Q: The target is a DUF6876 domain-containing protein from Acaryochloris thomasi RCC1774: MKPKELEQRLRQFQPSPTRHRHFTGLLYTDGILYIIEKLEIEWLVLAIATHQKGTSITASKELQQFQCWKFHNGSTPVLFCYRDRLNTSPEFGRQVRATAFPLPELELFVVEGCLMLPSEYEGS

The starting minibinder is: QEAAKGYSIEEDNPEYREEQMQFLIDAILEEIEERYERKGRDVDEDELREYVEKALKKFLDNGDYEALFAFIKVLAQ

This is the structural model for those sequences.
Amino acid sequence: MKPKELEQRLRQFQPSPTRHRHFTGLLYTDGILYIIEKLEIEWLVLAIATHQKGTSITASKELQQFQCWKFHNGSTPVLFCYRDRLNTSPEFGRQVRATAFPLPELELFVVEGCLMLPSEYEGS
Amino acid sequence: QEAAKGYSIEEDNPEYREEQMQFLIDAILEEIEERYERKGRDVDEDELREYVEKALKKFLDNGDYEALFAFIKVLAQ
């Protein structure tokens, strides 16, 4: 599937009450299940889940309510966490290894312990 | 074009980092042990825990979640 077609497919997911449980305890939506099964990038879900137990997040009520995660697949792949969608300054981030990623970037939200696509978020 | 900006990725409290690590180790072990039980395999829990702990430290230090995930899949088959 081409990147533009994939991006279009991801935007077709809609808000839903359905929740799946990752073995790390992180909840996730049907859109994330699609990412895991079709794109075979569960390592990214694992990375985000690992950070949920870090002090930066566990000490912040704001981040526990909403996180915006952005993965950039450039020459130096980087994973950032932001407190909102404005994305002006990350709360933290780190370089990660990504040998094959089907998109130039990917934005995901964690909303009260549930990982989801932006198209699945009902927030104002 | 923009790789990274000034930010902190370090844990300020070693005790919280250790608790985070042990929680994740427990989650991984539970997943592997559940799969082994379904297959009727024996598990040396102490040996498995030590092995997983070493891998977690190695891969997390390097930001290599691809390798960490692949490691988990091999253990759980």
């Amino acid at each position: 599937m081409k990147p533009k077609e994939l991006e279009q497919r991801l935007r077709q997911f809609q808000p839903s009450p359905t929740r799946h449980r990752h073995f790390t305890g992180l909840l996730y939506t049907d859109g994330i299940l699609y990412i895991i099964e079709k794109l075979e990038i569960e390592w990214l879900v694992l990375a985000i889940a690992t950070h949920q137990k870090g002090t930066s997040i566990t000490a912040s009520k704001e981040l526990q309510q909403f996180q915006c995660w952005k993965f950039h697949n450039g020459s130096t792949p980087v994973l950032f966490c932001y407190r909102d969608r404005l994305n002006t300054s990350p709360e933290f981030g780190r370089q990660v290894r990504a040998t094959a990623f089907p998109l130039p970037e990917l934005e995901l939200f964690v909303v009260e312990g549930c990982l989801m696509l932006p198209s699945e978020y009902e927030g104002s | 074009q923009e790789a990274a900006k000034g930010y902190s990725i370090e844990e300020d409290n070693p005790e919280y980092r250790e608790e985070q690590m042990q929680f994740l180790i427990d989650a991984i072990l539970e997943e592997i042990e559940e799969r082994y039980e379904r297959k009727g395999r024996d598990v040396d829990e102490d040996e498995l825990r030590e092995y997983v702990e070493k891998a977690l430290k190695k891969f997390l230090d390097n930001g290599d979640y691809e390798a960490l995930f692949a490691f988990i899949k091999v253990l759980a088959q």

All structures and binding effects here are computed predictions, untested by experiment. What does A3R+A4S do?

A: It is predicted to be tolerated. Neither position, both in the binder's first helix, keeps a steady contact with the target before or after. The starting design remains the baseline.

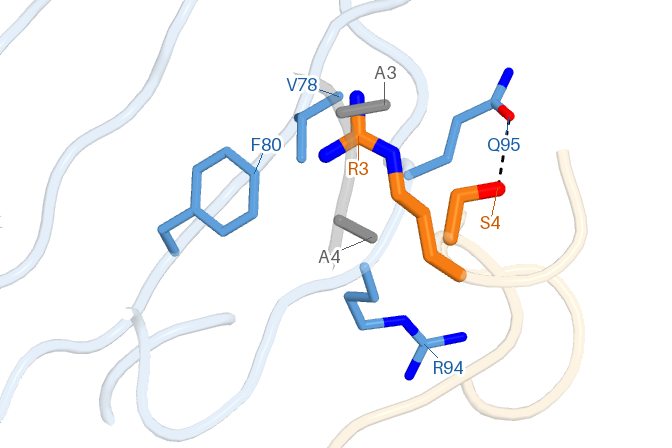
A3R+A4S near target Val78, Phe80, Arg94 and Gln95, with old side chains gray, new ones orange and target residues blue. Only one of the repeated predictions is pictured each time, with dashes for its possible hydrogen bonds; a bond that most other predictions lack is treated as absent in the text.

Q: What about D64N+L68K?

A: This mutant is predicted to be severely damaging, with no reliable binding pose. In the baseline, binder loop residue Asp64 forms a salt bridge with target Arg97, and Leu68 in helix 4 rests against target Leu46. Neutralizing the aspartate, putting a charge beside leucine, or both could be responsible.

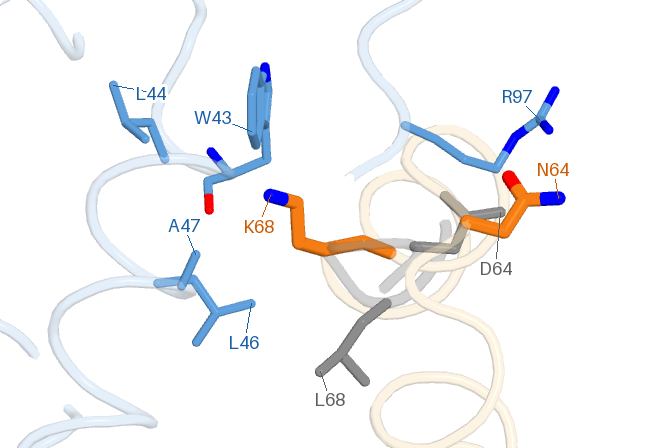
D64N+L68K overlaid on the earlier pose, with target Leu46 and Arg97.

Q: And N62E+Y65L+L68Q?

A: The set is predicted to be damaging, and the binder docks differently. Its residue 65 leaves target Trp43 and Ala47 for the stretch from Gln95 to Arg97, while Gln68 abandons target Leu46 and hydrogen-bonds to the Arg97 backbone. Position 62 loses only marginal contacts. Helix 4 seems to lose its hydrophobic footing.

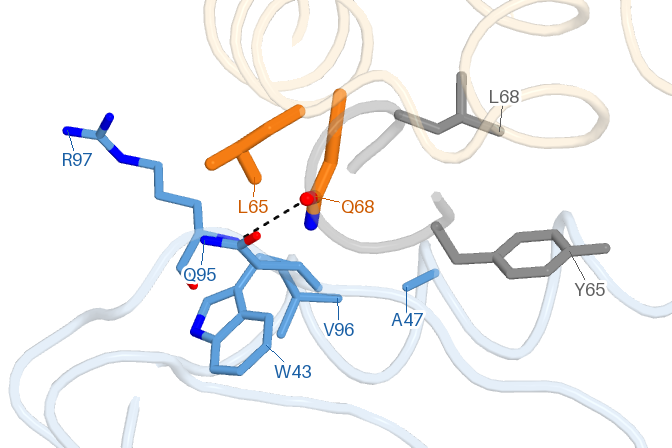
Y65L+L68Q with target Trp43, Ala47, Val96 and Arg97.

Q: How does E31T+L60T fare?

A: It is predicted to be tolerated, leaving the baseline unchanged. Binder Thr31 only grazes target Phe23. Position 60 hydrogen-bonds to target Arg94 through its backbone, which threonine can do as well as leucine.

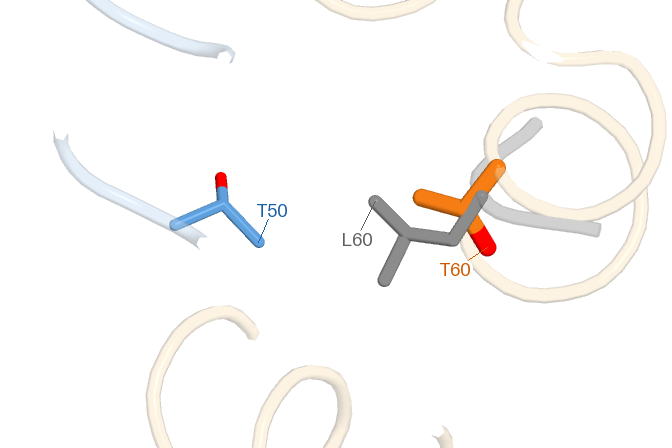
L60T with target Thr50.

Q: What happens with I28S+L60Y+E66M?

A: These mutations are predicted to be damaging together. Binder Met66 still touches target Trp43 but loses glutamate's contact with Ala98 and hydrogen bonds to Thr99. That may outweigh gains such as Tyr60 lying against target Arg94. Position 28 stays peripheral.

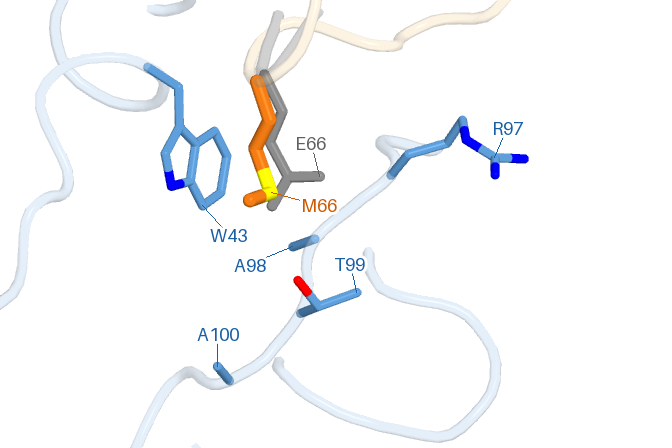
E66M with target Trp43, Ala98 and Thr99.

Q: And Y16E+E19Q?

A: This pair in helix 2 is predicted to be advantageous and becomes the baseline. Where binder Tyr16 leans on target Thr55, Glu16 meets Gly54 and hydrogen-bonds to the side chain and backbone of Ser56. Gln19 adds a hydrogen bond to target Thr55, and binder Asp12 gains a salt bridge with target Arg94. Polar partners appear to suit this hydroxyl-rich patch.

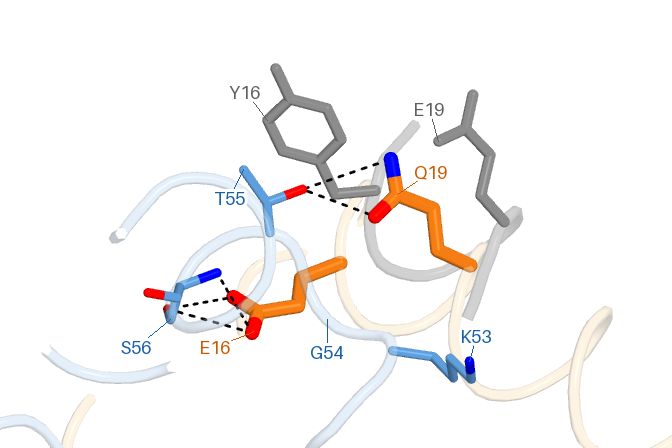
Y16E+E19Q with target Gly54, Thr55 and Ser56.

Q: What does Y65F+F69L do on that baseline?

A: It is predicted to be tolerated and is not kept. Binder Phe65 retains tyrosine's contacts and adds target Leu46 and Thr50, while Leu69 still covers target Glu42 and Trp43 and reaches Leu46. Staying hydrophobic probably preserves the fit. Binder Lys73 gains a salt bridge to target Glu42 as Asp12 loses its own.

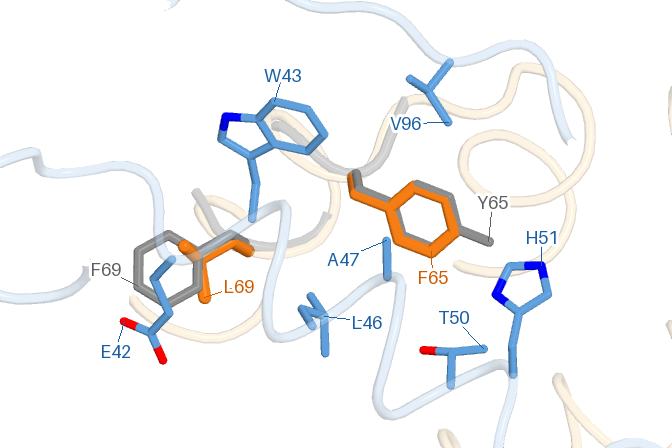
Y65F+F69L with target Glu42, Trp43, Leu46 and Thr50.

Q: How about E10D+L24N?

A: It is predicted to be highly damaging, and the binder cannot be placed with confidence. Baseline Glu10 touches target Phe92, and Leu24 sits against target Thr50. A polar asparagine may spoil the leucine's packing, though the two mutations are not separated.

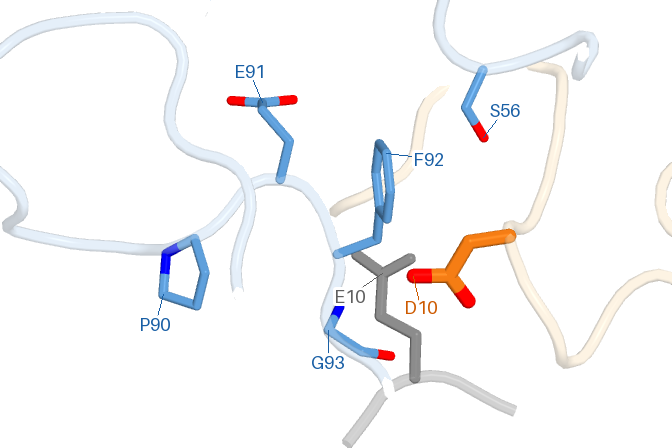
E10D overlaid on the earlier pose, with target Pro90, Phe92 and Gly93.

Q: And E10R+F23Y+E66Y?

A: This combination is predicted to be damaging. Binder Tyr23 gains a hydrogen bond to the backbone of target Thr24, but Arg10 only brushes target Phe92. Tyr66 touches target Trp43 and Thr99 without glutamate's hydrogen bonds or Ala98 contact, a plausible cost.

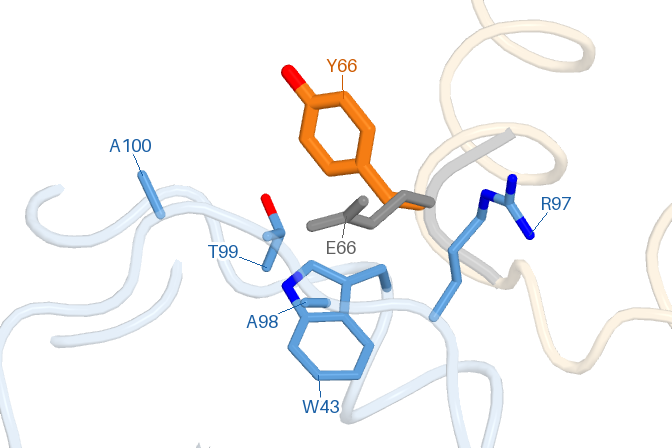
E66Y with target Trp43, Ala98 and Thr99.

Q: What comes of A27L+Y65I?

A: The pair is predicted to be severely damaging, leaving no dependable pose. In the baseline, Ala27 faces target Phe23, and Tyr65 spans target Trp43, Ala47 and Val96. Leucine may crowd the first site, or isoleucine may fail to replace a broad ring at the second.

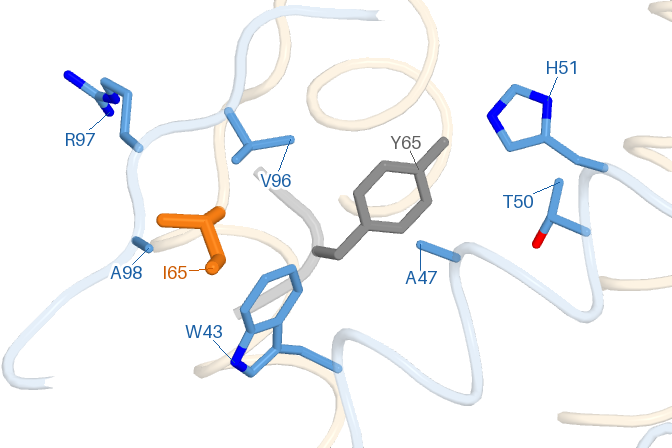
Y65I with target Trp43, Ala47 and Val96.

Q: And A27V+D61N?

A: This mutant is predicted to be advantageous and is the new baseline. Binder Val27 reaches target Thr24 as well as Phe23, suggesting that a little more nonpolar bulk fills spare room. Asn61, like aspartate, only skims target Arg94. Elsewhere, binder Tyr7 gains target Phe92, and Asp12 loses its salt bridge.

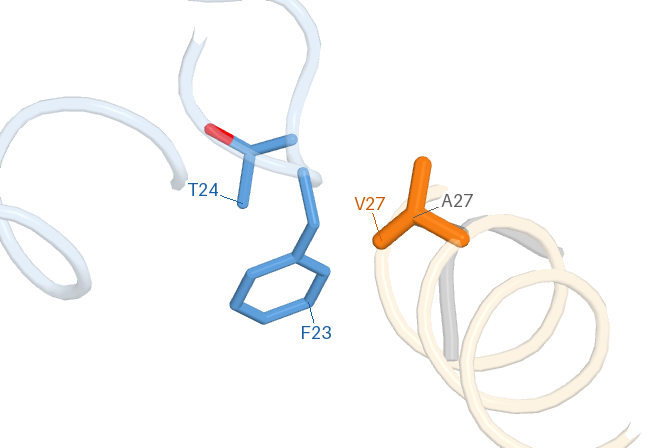
A27V with target Phe23 and Thr24.

Q: What about Y7N+E10Y?

A: These loop mutations are predicted to be tolerated, so the baseline stands. Asn7 gives up tyrosine's contacts with target Phe80, Pro90, Phe92 and Gly93. In possible compensation, Tyr10 meets target Gln95, and binder Ile9 forms a backbone hydrogen bond with target Gly93.

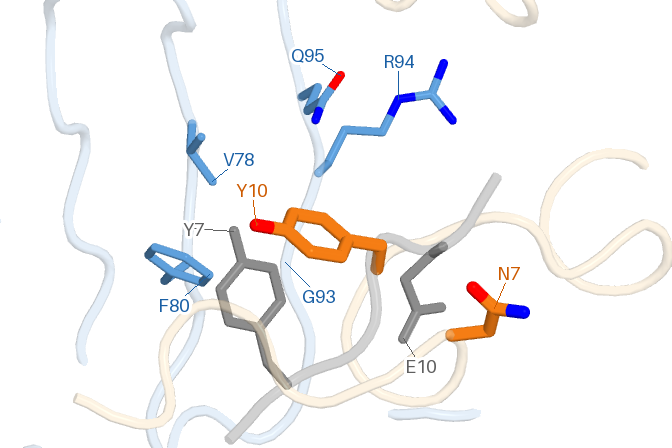
Y7N+E10Y with target Phe80, Gly93 and Gln95.

Q: How does F23S+E31R+E66Q do?

A: It is predicted to be strongly damaging. Binder Ser23 keeps target Lys53, but both it and Val27 lose target Thr24. Gln66 loses target Ala98 and the hydrogen bonds to Thr99, while Arg31 maintains contact with target Phe23. Losses on helices 2 and 4 probably add up.

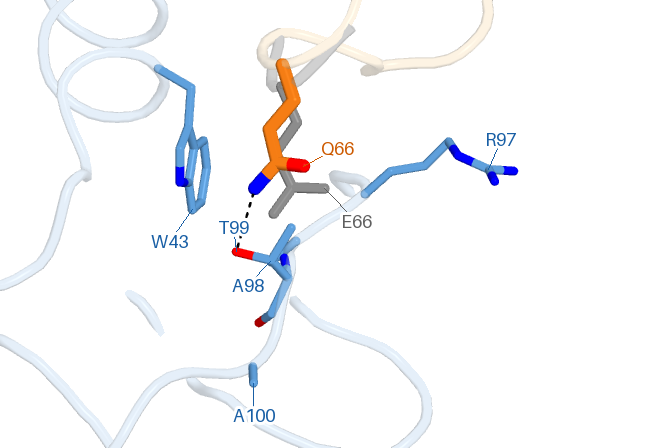
E66Q with target Trp43, Ala98 and Thr99.

Q: And Y65H+E66M+I72V?

A: This is predicted to be very damaging, with no trustworthy pose. Baseline Tyr65 lies along the target helix from Trp43 to His51, Glu66 bonds to target Thr99, and Ile72 touches target Phe23. A smaller, more polar ring, lost hydrogen bonds and a shorter side chain may jointly loosen helix 4.

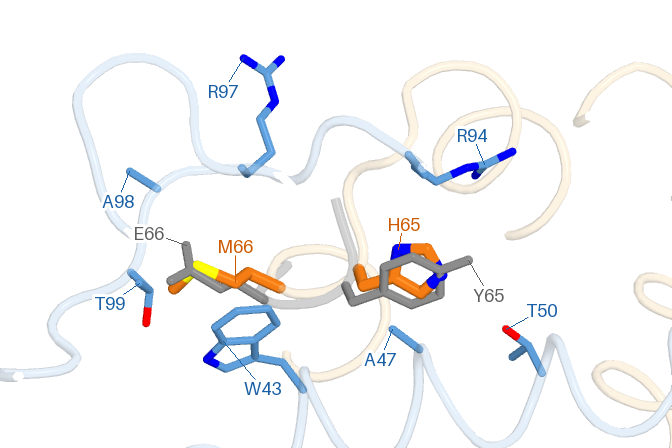
Y65H+E66M with target Trp43, Ala47, Thr50 and Thr99.

Q: What does E10R+Q20L+D64E do?

A: It is predicted to be severely damaging, which the contacts do not readily explain. Binder Glu64 keeps the salt bridge to target Arg97, Leu20 touches target Thr50 and now Lys53, and position 10 loses little. Elsewhere, binder Glu16 trades a hydrogen bond, and Tyr65 and Glu66 lose target Val96 and Ala98, respectively.

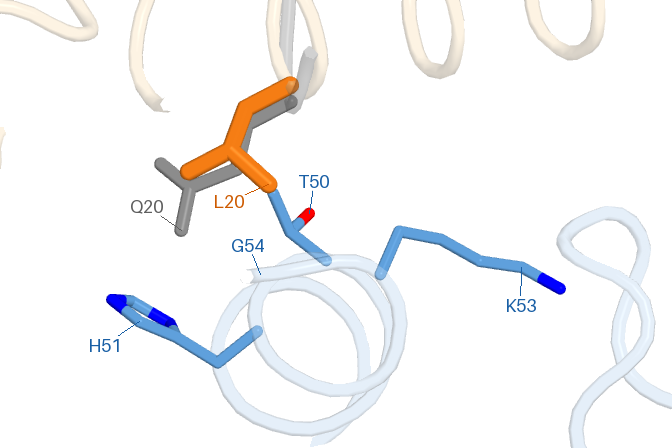
Q20L with target Thr50, His51 and Lys53.

Q: And Y65F+E66V+L68I?

A: The set is predicted to be advantageous and is carried forward. Binder Phe65 keeps its place on the target helix, exchanging Val96 for Arg94, and Ile68 stays on target Leu46. Val66 forfeits the hydrogen bonds but nestles among target Trp43, Arg97, Ala98 and Thr99. Unlike methionine, tyrosine or glutamine, it retains Ala98, so compact packing may substitute for polar bonding, though no mutation can be credited alone.

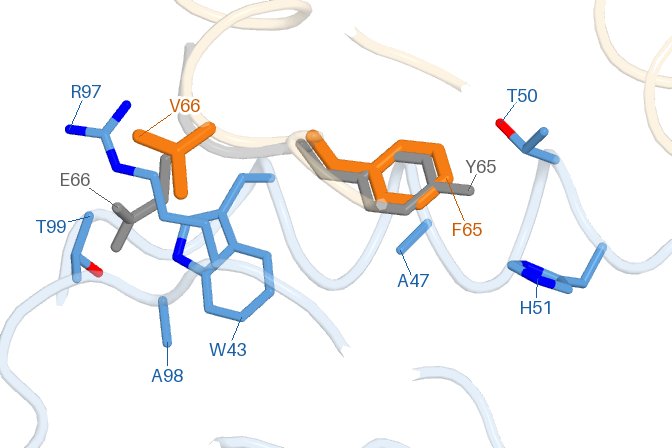
Y65F+E66V with target Trp43, Ala47, Arg97, Ala98 and Thr99.

Q: What about E10R+D12I+F69L?

A: It is predicted to be highly damaging, and the pose shifts. Binder residue 10 leaves its backbone pairing with target Gly93 for Arg19, His20 and Arg21, with Ile12 grazing the last. Leu69 loses target Glu42 and Trp43. Since an earlier mutant tolerates F69L, that loss may follow from the shift.

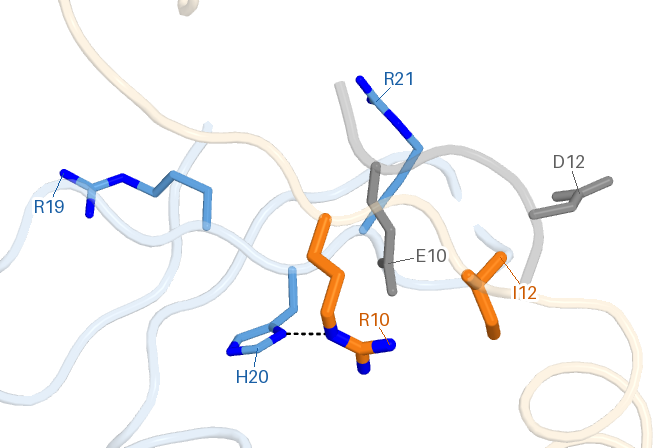
E10R+D12I with target Arg19, His20 and Arg21.

Q: And E16N+F23I+F65Y?

A: This mutant is predicted to be strongly damaging. Binder Asn16 loses the hydrogen bonds to target Thr55 and Ser56, perhaps because it is too short. Ile23 loses target Thr24, and Tyr65 loses target Thr50, His51 and Arg94. Tyrosine serves in earlier baselines, so the helix 2 mutations seem the likelier cause.

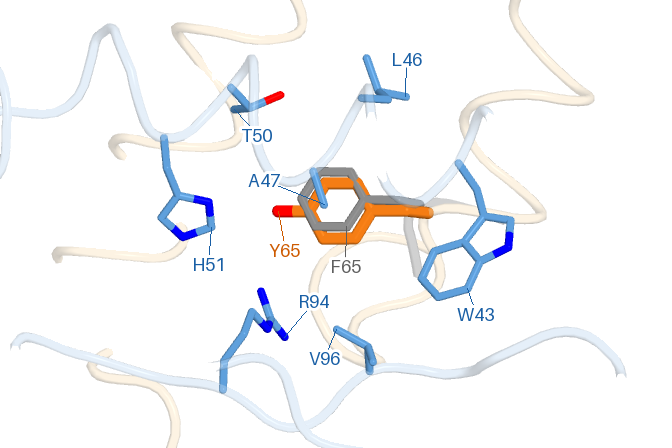
F65Y with target Trp43, Leu46, Ala47, Thr50 and His51.

Q: Which design is best overall, and what does this target want?

A: The best, predicted to be far better than the start, carries Y16E+E19Q+A27V+D61N+Y65F+E66V+L68I: QEAAKGYSIEEDNPEEREQQMQFLIDVILEEIEERYERKGRDVDEDELREYVEKALKKFLNNGDFVAIFAFIKVLAQ

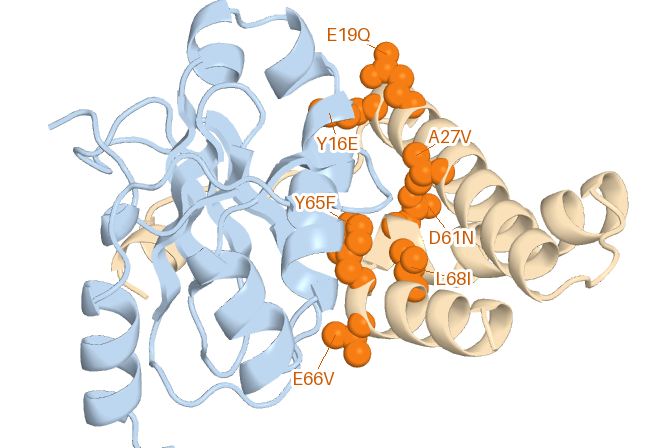
The final complex, with the target pale blue, the binder pale orange and mutated side chains as orange spheres.

The predictions favor a hydrophobic binder helix 4 against target Trp43, Leu46 and Ala47: phenylalanine or tyrosine at 65, leucine or isoleucine at 68, and nonpolar residues at 69 and 72. Position 66 suits hydrogen-bonding glutamate or, alongside Phe65 and Ile68, compact valine. Nearby, Asp64 pairs with target Arg97.

On binder helix 2, they favor Glu16 and Gln19 bonding to the target's Thr55 and Ser56 patch, phenylalanine at 23, leucine at 24, and valine at 27 against target Phe23 and Thr24.

They disfavor mutants with aliphatic residues or histidine at 65, polar residues at 24 or 68, methionine, tyrosine or glutamine at 66, no ring at 23, or arginine at 10. Each warning comes from combined mutations, so individual blame remains uncertain.